Researcher: The target is the bacterial ribonuclease VapC: MSEVVLDASALLAVFNGEPGSDRVIEALPEAVISAVNLAEVATKLQERGMPDDRIRANIEALELTVIPLEMGLAIDTGLLRAATRSAGLSLGDRACLALAGSLGATAVTTDRAWQDLDIGIAIELAR

The starting nanobody is: DVQLVESGGGLVQPGGSLRLSCAASESIFSSGYMAWYRQGPGEQRELVAVILSGGFTYYADSVKGRFTISRDNAKNMVYLLMSNLRPEDTAVYYCNRRNRPPWGQGTQVTVSS

Predicted complex (target, then binder):
Amino acid sequence: MSEVVLDASALLAVFNGEPGSDRVIEALPEAVISAVNLAEVATKLQERGMPDDRIRANIEALELTVIPLEMGLAIDTGLLRAATRSAGLSLGDRACLALAGSLGATAVTTDRAWQDLDIGIAIELAR
Amino acid sequence: DVQLVESGGGLVQPGGSLRLSCAASESIFSSGYMAWYRQGPGEQRELVAVILSGGFTYYADSVKGRFTISRDNAKNMVYLLMSNLRPEDTAVYYCNRRNRPPWGQGTQVTVSS
């Protein structure tokens, strides 16, 4: 079993029925997510009209391994800015990458801007 | 006391319908994530549909629009209503929590004229 770290776009693809959702569903048993990215997912589901209690129930049902943004990861997240500036990655995107780097895991995203990064972190594009 | 029992399979003609049922133990069902998988002869088990306790459903592209997953929380039951069945749907169908043991014996669906 190989560990993967999901960014917010990957998990949202499942809820939105977007391309790549089948790959993410397959990975769920081994999936890890930053608490930062989980907050983004919850926000986007609320913005799309899902009631708060259903958002909570659906997220909890996934039983994801959620990693808090502790001091080391927070600093690493900030320090990824220079190497990722040209790709326009958000703070949340960099939190996902920092976590993947710390775990030696593959970051799974639907954002094609990540494809060309050469940052020593394995990246998989969920299509 | 971990238990999954699938039923409702059978032989059906192309274009036909079947309703599969899954009785799950409370410990499996209470996790909030239930799914149907299927496995054809010599093939790997593949995901068919997912239902979460919050009401969200997901379907594999191959069955989207033809299959409907549902759950009855009072009875710890999960269902798969299959319509417009095709020969490619022939498989043993299993309900499960996240593609991991324990597995039931499954229920055979055969679509043939």

Where do they meet?

Modeller: On a mostly helical surface of VapC. The binder's CDR2 lies against target V14, F15, S21, I25, N58, A61 and L62, its framework L47 also meets I25, and its CDR3 arginines reach target A61, L62 and E63. Numbering is sequential along each chain, with no antibody scheme. All the structures are computed, and the effects on binding are predicted from them, not measured.

Researcher: What does S31→N do in the binder's CDR1?

Modeller: It is predicted to impair binding. Serine only grazes target A61 and E63, and with the larger asparagine the complex has no reliable pose. Such faint contacts don't explain the loss.

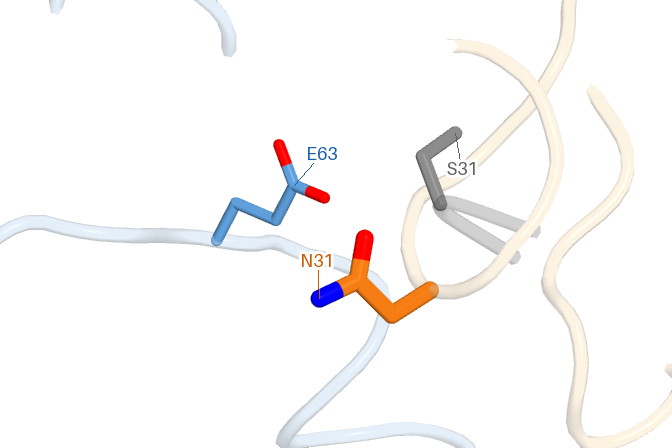
S31→N near target E63, with the old side chain in gray, the new in orange and the target in blue. Dashes in these pictures mark polar contacts in a single prediction; some don't hold up in repeat predictions, and the text doesn't count them.

Researcher: And Y58→D, in CDR2?

Modeller: That is expected to hurt badly. The tyrosine rests against target S21 and I25, while the aspartate variant cannot be placed with confidence. A short, charged side chain is probably a poor cover for the nonpolar isoleucine.

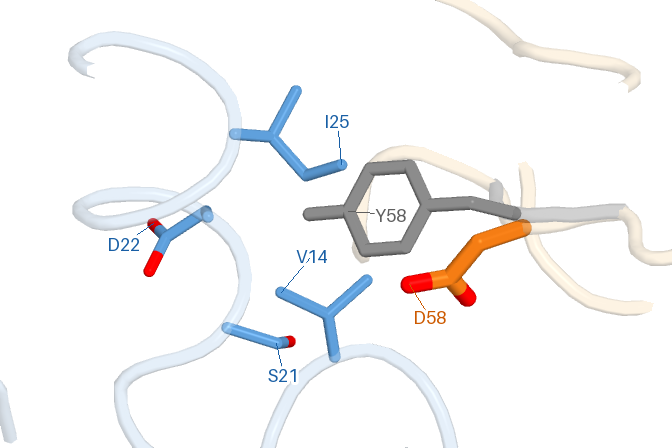
Y58→D laid onto the earlier design's pose, beside target V14, S21, D22 and I25.

Researcher: How does R98→N fare in CDR3?

Modeller: The swap is predicted to impair binding. Arginine lies along target L62 and hydrogen-bonds to the backbone of A61 and L62. The variant's pose is uncertain; asparagine can donate hydrogen bonds too, but may lack the reach.

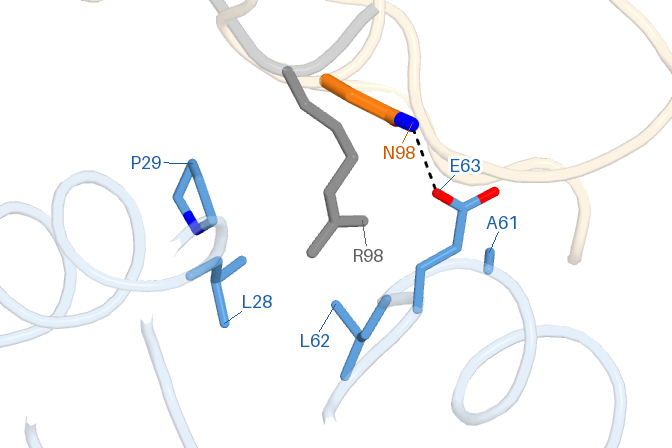
R98→N with target L28, P29, A61, L62 and E63.

Researcher: What about Y33→F, in CDR1?

Modeller: It is predicted to improve binding, and this design becomes the incumbent, the one later swaps build on. Tyrosine only skims target I25, L28 and A61, whereas phenylalanine settles against L62. Binder R98 also gains a salt bridge to target E63. Losing the hydroxyl plausibly suits this nonpolar patch.

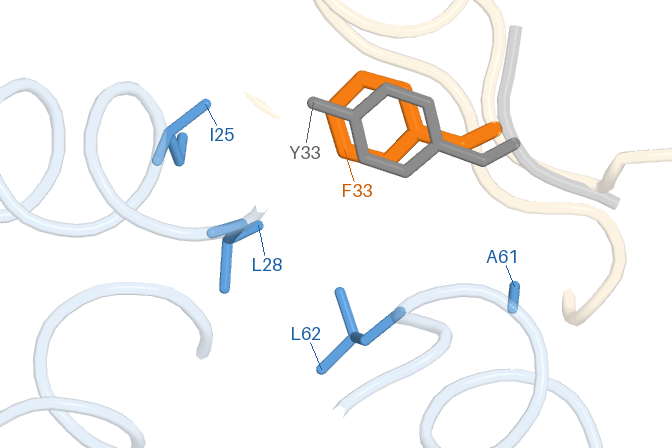
Y33→F among target I25, L28, A61 and L62.

Researcher: What happens with Y58→Q?

Modeller: Binding is predicted to be greatly impaired. The incumbent's ring covers target I25, and with glutamine no dependable pose emerges. Since glutamine is neutral, aspartate's charge was probably not the whole problem: both swaps remove the aromatic surface.

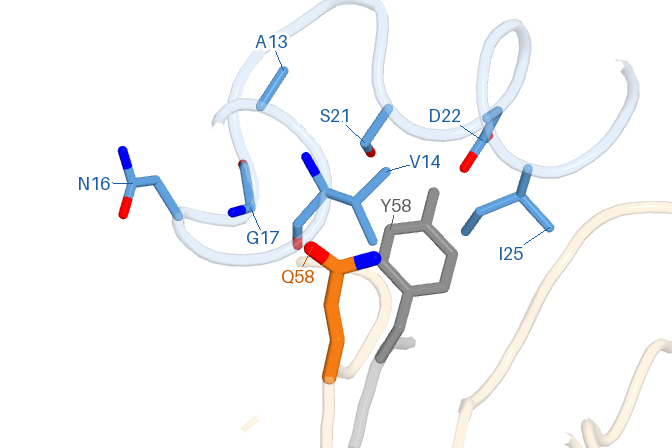
Y58→Q with nearby target residues, including V14, S21, D22 and I25.

Researcher: And G55→I, in CDR2?

Modeller: Expect it to hurt a great deal. The glycine backbone hydrogen-bonds to target N58, and the isoleucine variant has no trustworthy placement. A branched side chain may crowd the target or distort the turn that presents this backbone.

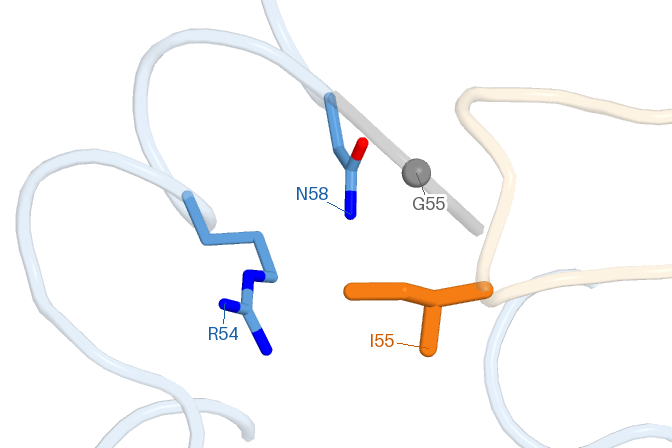
G55→I beside target R54 and N58.

Researcher: How about Y58→W?

Modeller: This step is expected to help, so W58 joins F33 in the incumbent. Where tyrosine leans on target I25, tryptophan spans D22 and I25 and hydrogen-bonds to S21. Its broader ring and NH group seem to suit a spot where nonpolar and polar surface adjoin.

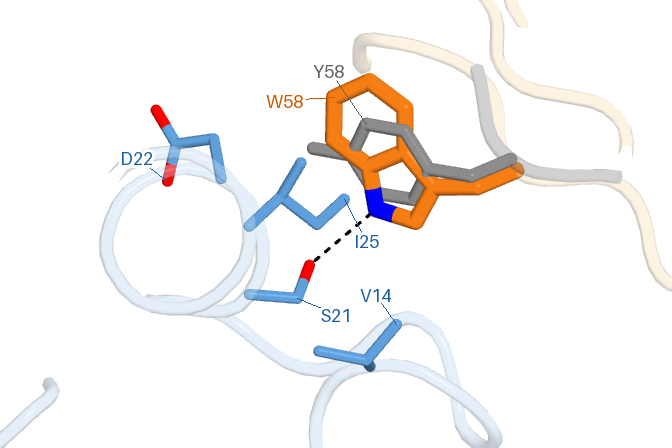
Y58→W with target V14, S21, D22 and I25.

Researcher: What comes of S53→E + W58→Q, both in CDR2?

Modeller: Together they are predicted to impair binding severely. Binder S53 only brushes target A57, N58 and A61, while W58 engages S21, D22 and I25. The variant cannot be positioned reliably. Glutamine at 58 was damaging before and could account for this, so the glutamate's own effect is unknown.

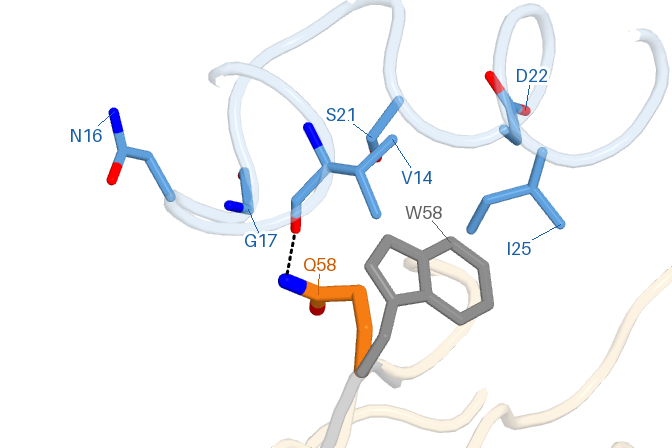
W58→Q with target V14, N16, G17, S21, D22 and I25.

Researcher: Back in CDR1, what does S31→A do?

Modeller: Predicted binding is about the same, and the incumbent stays. Alanine grazes target A61 and E63 just as serine does, suggesting that the hydroxyl contributes little.

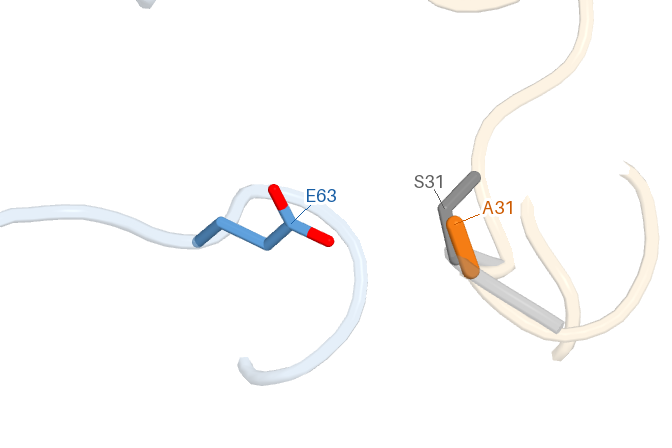
S31→A near target E63.

Researcher: And G54→F, in CDR2?

Modeller: It is expected to hurt severely. This glycine's backbone hydrogen-bonds to target R54 and N58, and phenylalanine leaves the pose unresolved. As at binder position 55, the loop may need glycine's small size or its freedom to adopt unusual backbone angles.

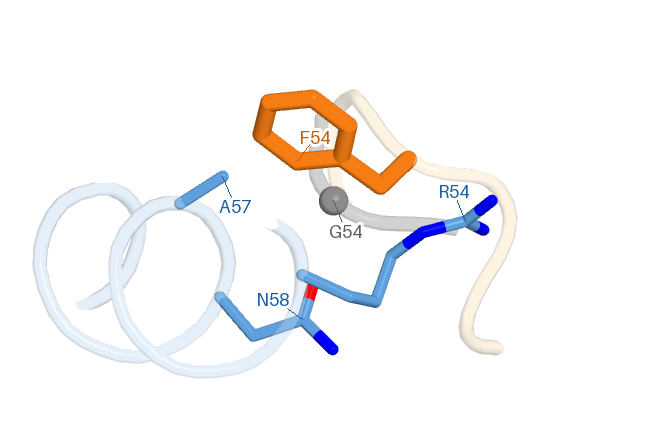
G54→F beside target R54, A57 and N58.

Researcher: What about N99→G, in CDR3?

Modeller: It leaves predicted binding essentially unchanged and isn't kept at this step. Neither residue makes lasting contact with VapC. Binder R98 gains a hydrogen bond to the backbone of target L28, and binder R100 comes against target P29, but these bring no evident benefit.

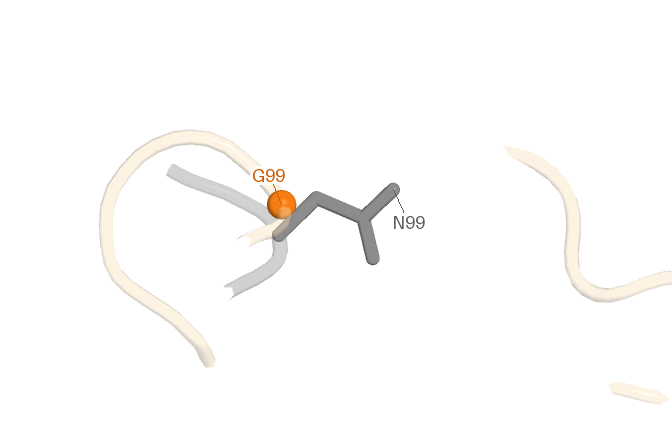
N99→G, with no target residue close enough to be drawn.

Researcher: How does S31→P fare?

Modeller: It is expected neither to help nor to hurt, so serine stays. The light touch on target A61 and E63 fades, while binder R98 gains a hydrogen bond to the backbone of target L28. Position 31 appears peripheral, which leaves the asparagine result unexplained.

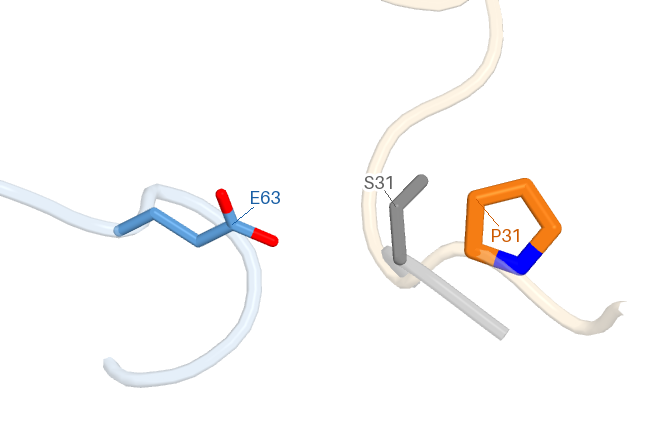
S31→P near target E63.

Researcher: And L52→T, in CDR2?

Modeller: That swap is predicted to impair binding sharply. Leucine nestles against target N58, A61 and L62, and the threonine variant finds no convincing pose. Shorter and more polar, threonine probably cannot fill the same space.

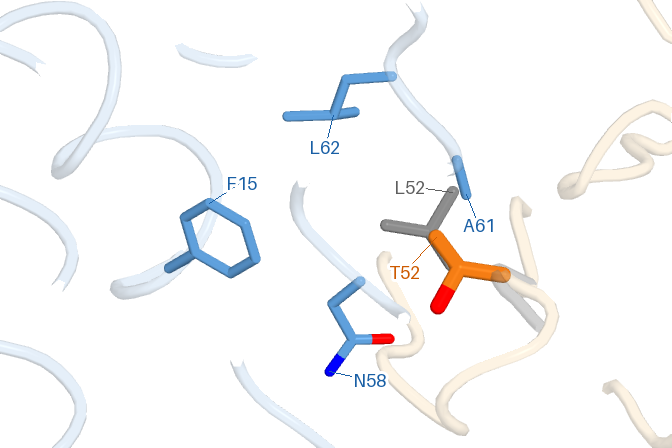
L52→T laid onto the earlier design's pose, with target F15, N58, A61 and L62.

Researcher: What does F33→R do?

Modeller: It is expected to hurt greatly. The incumbent's phenylalanine sits against target I25 and L62, and with arginine the arrangement becomes uncertain. Burying a charge among those nonpolar side chains would likely be costly.

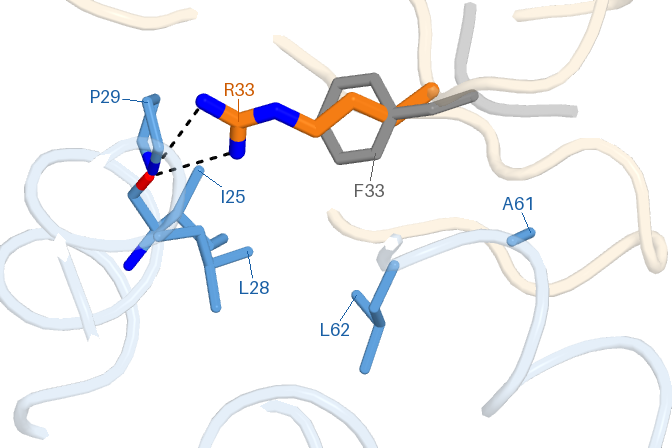
F33→R among target I25, L28, P29, A61 and L62.

Researcher: And F33→M + N99→G?

Modeller: The pair is predicted to improve binding, and both swaps enter the incumbent. Methionine contacts target L28 in place of the ring's I25 and L62, while binder position 99 still has no steady partner. Binder R98 trades its hydrogen bond to the backbone of target L62 for one to that of L28. Binder R100 meets target P29 and hydrogen-bonds to the backbone of E26.

N99→G alone was neutral, which points to the flexible, nonpolar methionine as making the difference. Methionine never appears without that glycine, though, so they may work together.

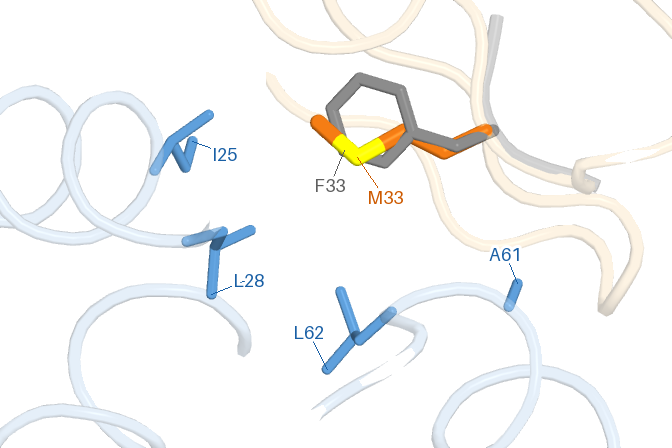
F33→M among target I25, L28, A61 and L62.

Researcher: What happens with L52→F?

Modeller: Binding is predicted to be heavily impaired, and leucine stays. Phenylalanine keeps target N58 and L62 and exchanges A61 for F15. However, the backbones of binder G55 and F56 lose their hydrogen bonds to target N58, and binder R100 loses its bond to the backbone of target E26. The bulkier ring may push CDR2 out of position.

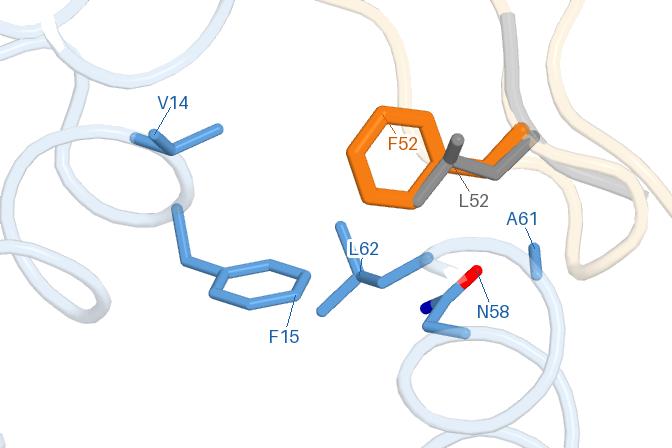
L52→F with target V14, F15, N58, A61 and L62.

Researcher: Which design is best overall?

Modeller: The one carrying Y33→M + Y58→W + N99→G. It is predicted to bind far better than the start, and its interface is modelled with confidence: DVQLVESGGGLVQPGGSLRLSCAASESIFSSGMMAWYRQGPGEQRELVAVILSGGFTWYADSVKGRFTISRDNAKNMVYLLMSNLRPEDTAVYYCNRRGRPPWGQGTQVTVSS

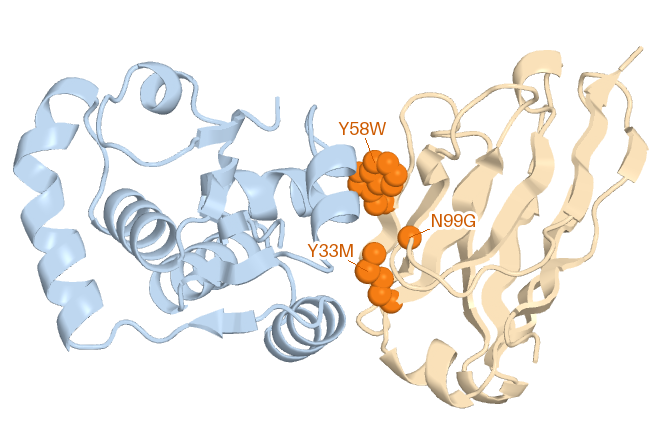
The whole final complex, with VapC in pale blue, the binder in pale orange and the side chains that differ from the start as orange spheres.

Researcher: So what does this target want from a binder?

Modeller: The predictions favor well-fitted nonpolar side chains on its helices, bordered by hydrogen bonds. At binder position 58 they favor a large aromatic over target I25, with tryptophan also bonding to S21. At binder 33 they favor a nonpolar residue: phenylalanine over tyrosine, and better still methionine against target L28, paired with binder G99. At binder 52, leucine seems the size that fits.

The favored design keeps binder G54, G55 and F56, whose backbones bond to target N58, with the F56 ring covering target V14 and F15. Binder L47 and V50 add cover for target I25, and binder R98 and R100 form salt bridges to target E63 and E30, respectively. The roles of L47, V50, F56 and R100 rest on modelled contacts alone.

The predictions argue against bulk at binder 54 or 55, threonine or phenylalanine at 52, arginine at 33, aspartate or glutamine at 58, and shortening R98 to asparagine. Position 31 tolerates alanine or proline without gain, but asparagine is disfavored there.